# Reading a minibinder's interface with the arginine repressor

The starting design is a 70-residue helical minibinder that lays its first and third helices against a bacterial arginine repressor.

Target sequence: MPNKILRQAKIKEIVSTQVVSSQEDLLEKLRAEGFEVTQATLSRDLHEMNIIRIPHGDGYKYILHQAENSQAIAQIIGMEIVNVLHNEHMIVVKTMPGRAQGVAVYFDRLSDSHILGTVAGDDTIFVVPDTVKNIPQIVERIREIMVR

Starting binder: SYEYNMNDLIEILEHIAMYIRFDPEAGGKLMAEIVEELEKAGEEASVNEKTEIVYQMMLEQIRRERERYQ

The two are predicted to dock like this:
């Protein structure tokens, strides 16, 4: 794996899972993970990744601007989903063998999805709605992903 | 739209990495082929070009798998 891609994958992980308030904070966290990087390199990485600084409390935080609606990953996900089923309480998504884990991660990242959480095996995902009243909207959204 | 950023590339690679856990042989082979193609493209290839390469390789693998299961 090229070193730049590995570094930027770690930047994505940190920004997505932690509150990062400055480039110095991010640089320290990268160095703690074993990456030797300058501020100049980090600033270029943030620009390339479309990581932006937004107000947060009395300061700032860094976020990925486009993380939940990647055009490329959405098309891949749509091809890996085989079927969407539901009863009155739960949504069950069937995938190609081995694809359920990746599909579930995609679902967990959707904004305004009404998905409380997911559990994935090898080819099956249980999708937990925030409320059973939203099951139809969730199913429709997943089926729209399948068509693309 | 065909304008990808680095996040698109990373997401596809992370997705492949999850599949490797299920099928190390098939997933590992795909990842090795992707790394080889990215190396051929070189450091001067844009993020958009690299992402397109990886995206198309992933789509082709999925199409082959779907045909085998149908």
């Amino acid at each position: 794996m090229p070193n730049k891609i590995l570094r930027q994958a770690k930047i994505k992980e940190i920004v997505s899972t932690q509150v990062v308030s400055s480039q110095e904070d991010l640089l320290e966290k990268l160095r703690a993970e074993g990456f030797e990087v300058t501020q100049a390199t980090l600033s270029r990485d943030l620009h390339e990744m479309n990581i932006i600084r937004i107000p947060h409390g009395d300061g700032y935080k860094y976020i990925l601007h486009q993380a939940e609606n990647s055009q490329a990953i959405a098309q891949i996900i749509g091809m890996e989903i085989v079927n969407v089923l539901h009863n009155e309480h739960m949504i069950v998504v069937k995938t190609m063998p081995g694809r359920a884990q990746g599909v579930a991660v995609y679902f967990d990242r959707l904004s305004d999805s009404h998905i409380l959480g997911t559990v994935a095996g090898d080819d099956t995902i249980f999708v937990v709605p925030d409320t059973v009243k939203n099951i139809p909207q969730i199913v429709e959204r997943i089926r729209e992903i399948m068509v693309r | 739209s065909y304008e990808y950023n680095m996040n698109d590339l990373i997401e596809i690679l992370e997705h492949i990495a999850m599949y490797i856990r299920f099928d190390p042989e098939a997933g590992g082979k795909l990842m090795a082929e992707i790394v080889e193609e990215l190396e051929k493209a070189g450091e001067e290839a844009s993020v958009n070009e690299k992402t397109e390469i990886v995206y198309q390789m992933m789509l082709e693998q999925i199409r082959r798998e779907r045909e085998r299961y149908q």

On helix 1, binder H15 hydrogen-bonds to target E80, while binder M18, Y19 and F22 cover the target around G98 and G102. On helix 3, binder Y55 and M58 rest on target I76, and binder E65 pairs with target R99.

All structures and binding outcomes here come from computation, not experiment. Each step makes replacements in the parent, meaning the best design so far. Replacements are always in the binder.

## Step 1

Q: What does I10V + Y19D + L38S do?

A: Predicted binding is much weaker. Binder V10 loses target Q8, A9 and K12. Binder D19 trades packing on target G98 and R99 for a salt bridge to R99, and the pose shifts. A new charge pair apparently cannot repay the lost packing, though S38 may also disturb the binder's helix 2.

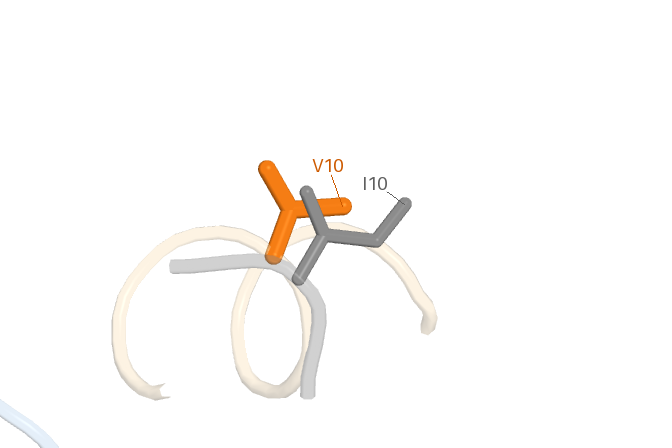
I10V, with the old side chain gray and the new one orange; target residues, blue in these close-ups, are too distant to appear. Here and below, any dashes link polar atoms that lie close in one sampled model; the text counts only contacts that most of the models share.

## Step 2

Q: How does E11V + M58Y fare?

A: It is predicted to bind better and becomes the parent. Binder V11 gives up a hydrogen bond to target S70 and packs on target I73. Binder Y58 still covers target I76 and adds hydrogen bonds to target E80 and R99. Tyrosine plausibly suits a spot where a greasy patch borders charged groups.

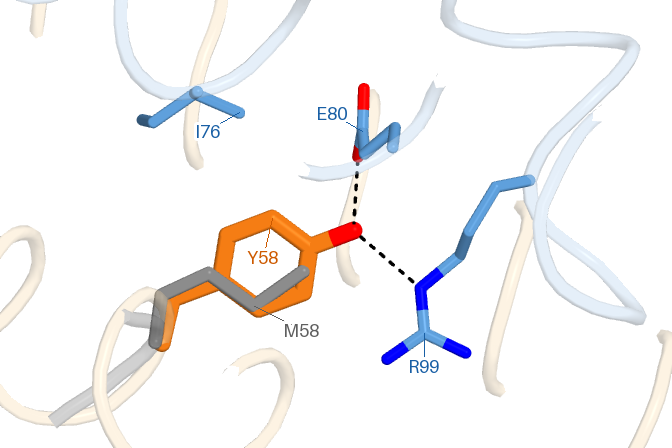
M58Y with target I76, E80 and R99.

## Step 3

Q: What follows from Y19W + Y55L?

A: The pair is expected to help, and both replacements carry forward. Binder W19 offers a broader ring to target G98 and R99. Binder L55 keeps target I76 but releases A72 and Q75. The pose shifts, and binder H15 gains packing on target I73, I76 and E80, so better seating may explain the gain.

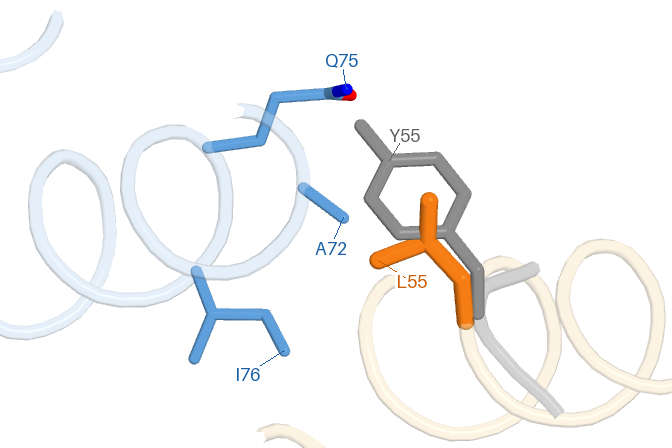
Y55L with target A72, Q75 and I76.

## Step 4

Q: What happens with H15N + F22L?

A: This is a far poorer predicted binder, and the model finds no reliable placement for it. In the parent, binder H15 fits among target I73, I76, E80 and G102, and binder F22 covers target G98 and D122. Both rings go at once, so either loss could be responsible.

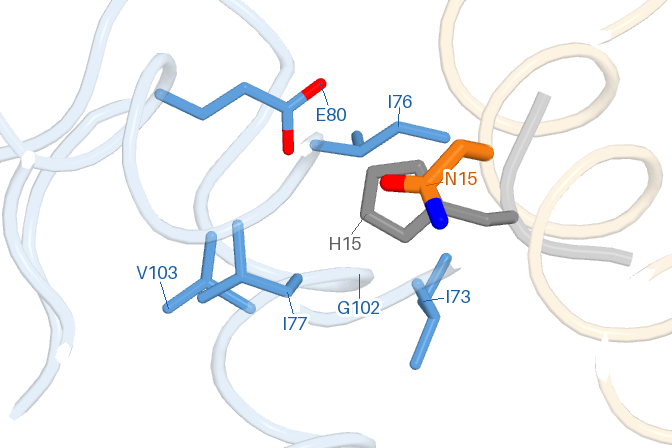
H15N with target I73, I76, I77, E80, G102 and V103.

## Step 5

Q: What is the effect of L55K + R66A?

A: It is expected to hurt. Binder K55 still reaches target I76 and adds A72, but brings a charge to a nonpolar patch. Binder A66 cannot make arginine's hydrogen bond to the backbone of target M79, and only grazes target M96.

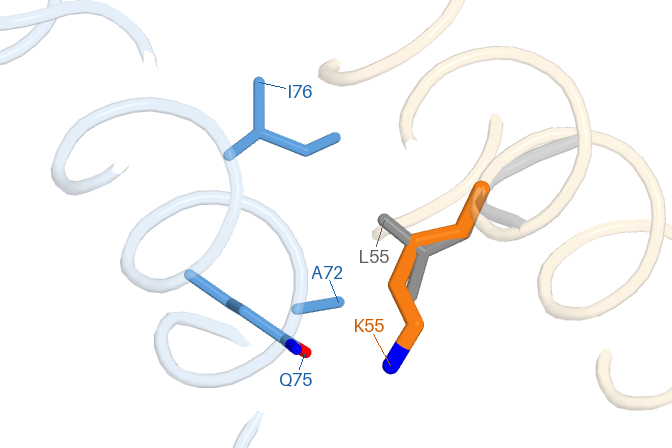
L55K with target A72, Q75 and I76.

## Step 6

Q: How does Y2T + N7L + E65L compare with the parent?

A: It is predicted to bind far worse. Binder L7 finds target I63 and H65, but binder T2 leaves target Q71. Binder L65 loses the salt bridge to target R99 and most contact with M96. The new packing seems too little compensation.

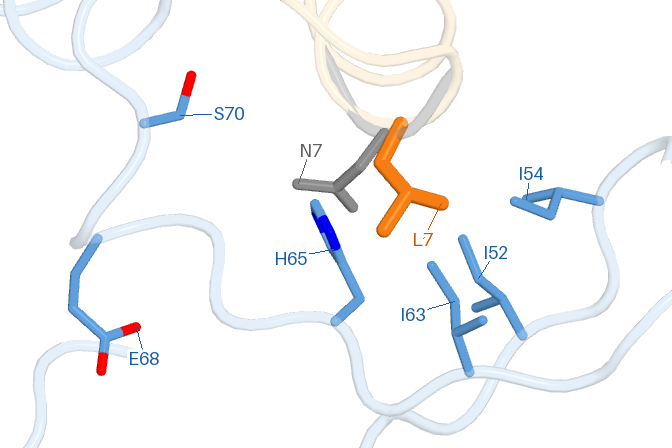
N7L with target I52, I54, I63, H65, E68 and S70.

## Step 7

Q: What does Y4W + F22Y do?

A: Predicted binding is essentially unchanged, so the parent stays. Binder W4 keeps target A72 and exchanges a hydrogen bond to Q75 for packing on Q71. Binder Y22 keeps target G98 and D122 and adds P97. Both sites appear to tolerate a different aromatic ring.

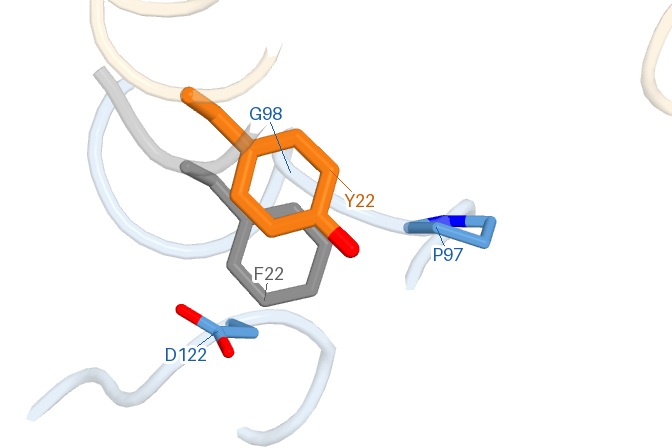
F22Y with target P97, G98 and D122.

## Step 8

Q: What comes of L55M + L59F?

A: The pair is predicted to destabilize the complex. Binder M55 adds target A72, and binder F59 adds target Q75 and M79. However, binder H15 loses target I76, and binder E14 loses its salt bridge to target R109. Extra bulk on helix 3 may unsettle helix 1.

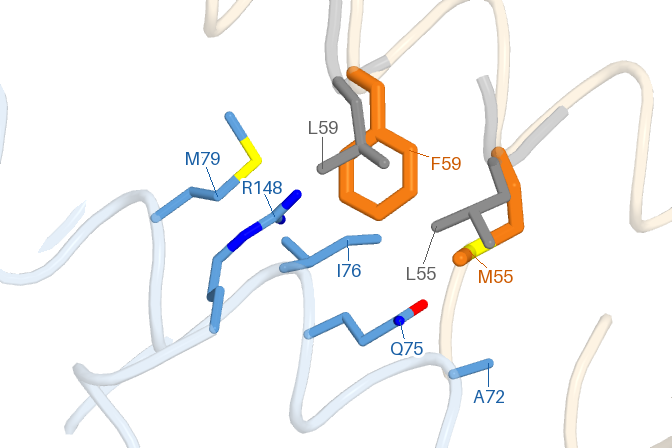
L59F and L55M with target A72, Q75, I76, M79 and R148.

## Step 9

Q: How does M18N + L59N fare?

A: Predicted binding is weaker. Binder N18 only brushes target Q101 and G102, where methionine covered G102 and V105. Binder N59 leaves target I76 for M79. Short polar amides are probably poor covers for these largely nonpolar surfaces.

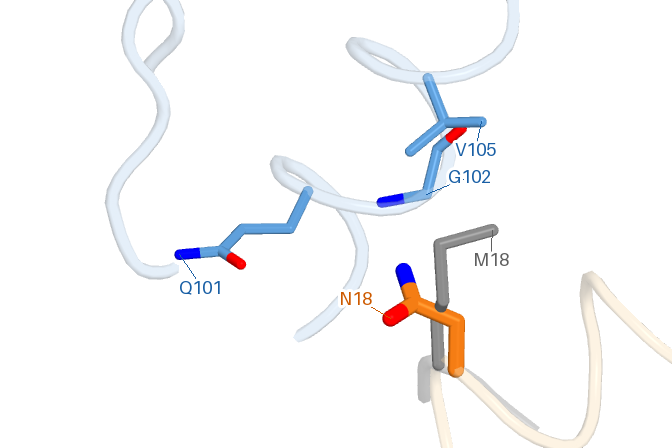
M18N with target Q101, G102 and V105.

## Step 10

Q: What happens with Y4V + R66G?

A: It is expected to hurt badly. Binder V4 lets go of target A72 and Q75, and binder G66 of target M79 and M96. Binder Y69 also loses target P97. Contacts thus vanish near both ends of the binder, and glycine may loosen helix 3.

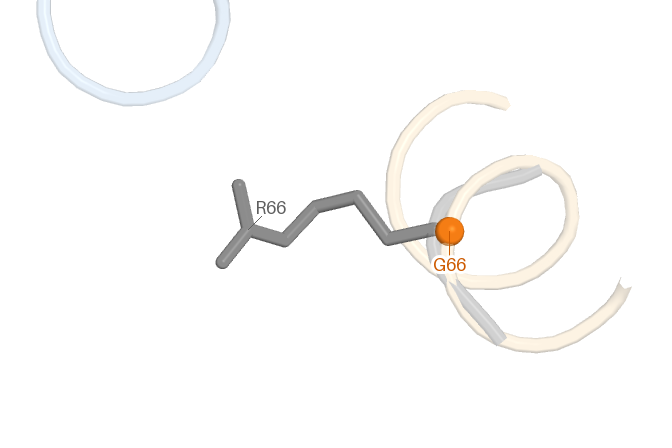
R66G, with no target residue near enough to draw.

## Step 11

Q: What is the effect of E14A + Y58V?

A: The result is a much poorer predicted binder. Binder A14 cannot pair with target R109. Binder V58 retains target I76 but lacks the hydrogen bonds to target E80 and R99, and the pose shifts. Losing polar links on both helices is a plausible cause, along with valine's shorter reach.

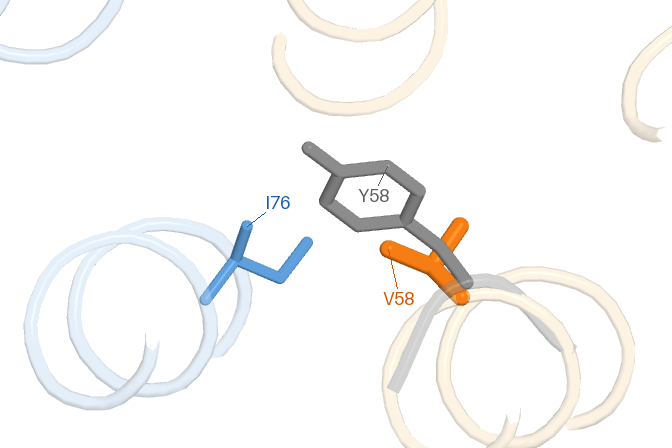
Y58V with target I76.

## Step 12

Q: What does I12L + M18E + I62M do?

A: It is predicted to bind worse. Binder M62 extends to target M96 and R99, but binder L12 loses firm packing on target A72 and I76. Binder E18 keeps target G102 and loses V105. As in step 9, a polar residue at binder position 18 accompanies a decline.

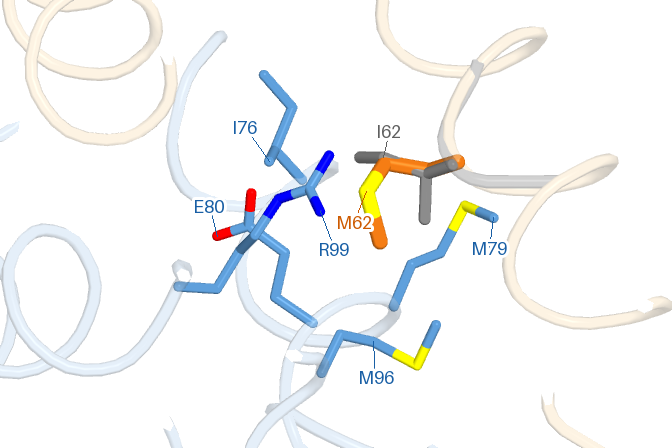
I62M with target I76, M79, E80, M96 and R99.

## Step 13

Q: How does Y4S + F22Y + L55F compare?

A: Predicted binding weakens. Binder S4 loses target A72 and Q75, while binder F55 gains both. Binder Y22 makes the same contacts as in step 7, where it was tolerated, so suspicion falls on the missing ring at binder position 4 or the added one at 55.

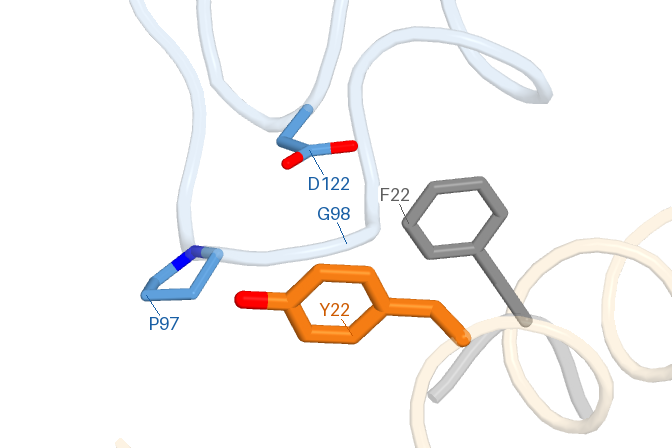
F22Y with target P97, G98 and D122.

## Step 14

Q: What follows from E14F + L59A?

A: The pair is predicted to destabilize the complex greatly. Binder F14 trades the salt bridge to target R109 for packing on V105, and binder A59 leaves target I76 for M79. The pose shifts, with binder I12 and H15 also losing target I76, suggesting that the central packing has loosened.

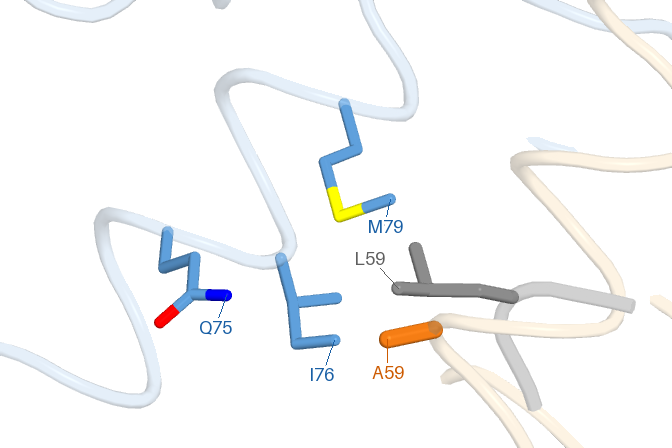
L59A with target Q75, I76 and M79.

## Step 15

Q: What comes of L55Y + Y69F?

A: It is expected to hurt. Binder Y55 hydrogen-bonds to target Q75 and the backbone of A72, and binder F69 moves from target P97 to V82 and M96. Meanwhile, binder I12, H15 and M18 lose target I76, I73 and G102, respectively. The new bonds may come at the expense of helix 1's fit.

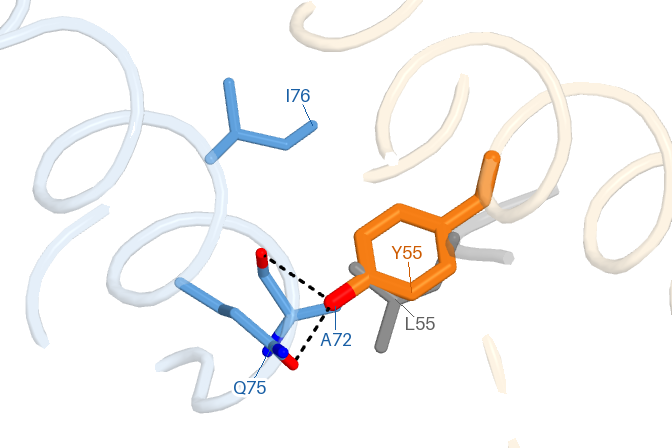
L55Y with target A72, Q75 and I76.

## Step 16

Q: How does D8E + L59R fare?

A: This is a poorer predicted binder. Binder E8 keeps the hydrogen bond to target S70 but loses packing there. Binder R59 bonds to target Q75 and lies on M79, abandoning I76, which binder H15 also loses. A peripheral hydrogen bond seems a poor exchange for that nonpolar cover.

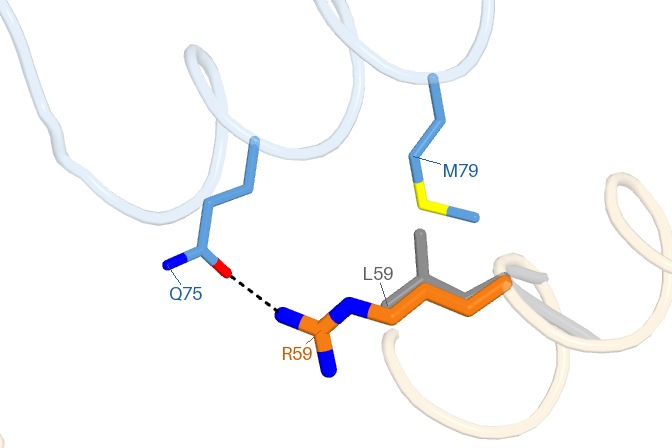
L59R with target Q75 and M79.

## Step 17

Q: What happens with H15I + L55M?

A: Predicted binding is far weaker. Binder I15 only skims the pocket histidine filled and cannot hydrogen-bond to target E80. Binder M55 packs on target A72 and I76, and the pose shifts. M55 also appears in the milder decline of step 8, which points, without proof, toward the missing histidine.

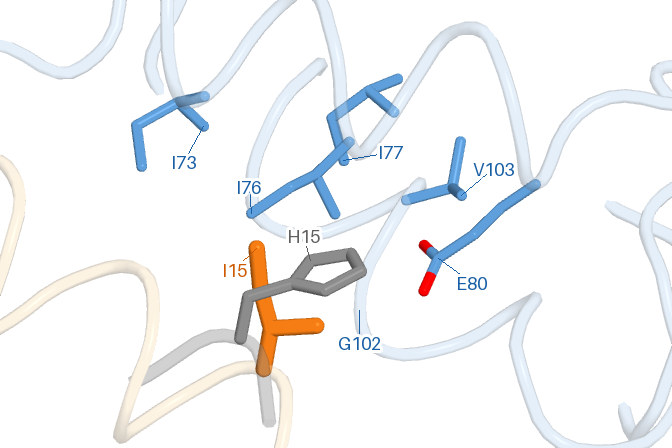
H15I with target I73, I76, I77, E80, G102 and V103.

## Step 18

Q: What does M18I + Y58M do?

A: It is predicted to bind about as well as the parent, which stays. Binder I18 keeps target G102 and swaps V105 for Q101. Binder M58 retains target I76 without bonding to E80 or R99. Either those hydrogen bonds are dispensable, or I18 offsets their loss.

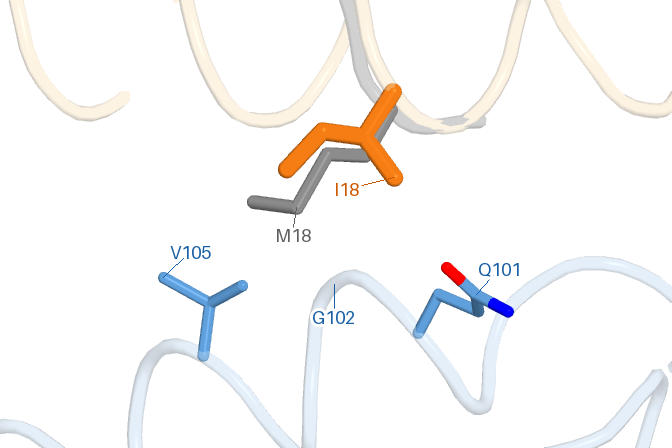
M18I with target Q101, G102 and V105.

## Step 19

Q: What is the effect of V11E + M18I + R21K?

A: It is predicted to stabilize the complex, and all three replacements are kept. Binder E11 packs on target I73 as valine did, binder I18 covers target Q101 and G102, and binder K21 has no lasting contact. The pose shifts: binder M6 and I10 regain target Q8, while binder E14 pairs with target K12 instead of R109. Combining I18 with Y58 may help, but no replacement is isolated.

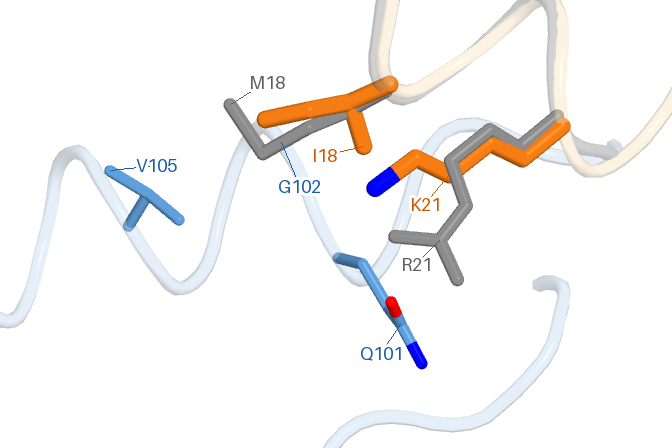
M18I and R21K with target Q101, G102 and V105.

## What this target wants

The best design comes from step 19 and is predicted to bind far better than the start. It carries M18I + Y19W + R21K + Y55L + M58Y, with binder position 11 back to glutamate.

Final binder: SYEYNMNDLIEILEHIAIWIKFDPEAGGKLMAEIVEELEKAGEEASVNEKTEIVLQMYLEQIRRERERYQ

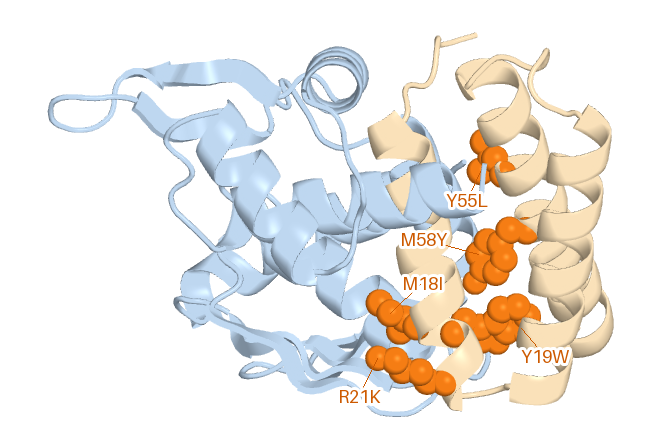
The final complex, with the target pale blue, the binder pale orange and side chains that differ from the start as orange spheres.

Because replacements always come in groups, these preferences are inferences. At the center, the predictions favor binder H15, whose ring packs among target I73, I76 and G102 while hydrogen-bonding to E80. They favor aliphatic cover for target I76 from binder I12, L55 and L59, together with binder Y58, which also reaches target E80 and R99.

Over target G98 and G102, where no side chains protrude, the predictions favor a nonpolar residue at binder position 18 and aromatic rings at 19 and 22. Around the rim, they favor an aromatic at binder position 4, acidic binder E14 and E65 facing basic target residues, and binder R66 reaching the backbone of target M79.

The changes to avoid, on these predictions, are replacing binder H15, making binder position 18 polar, shortening the rim side chains, and putting bulk or charge at binder positions 55 and 59. New peripheral contacts generally do not pay when the packing around target I76 suffers.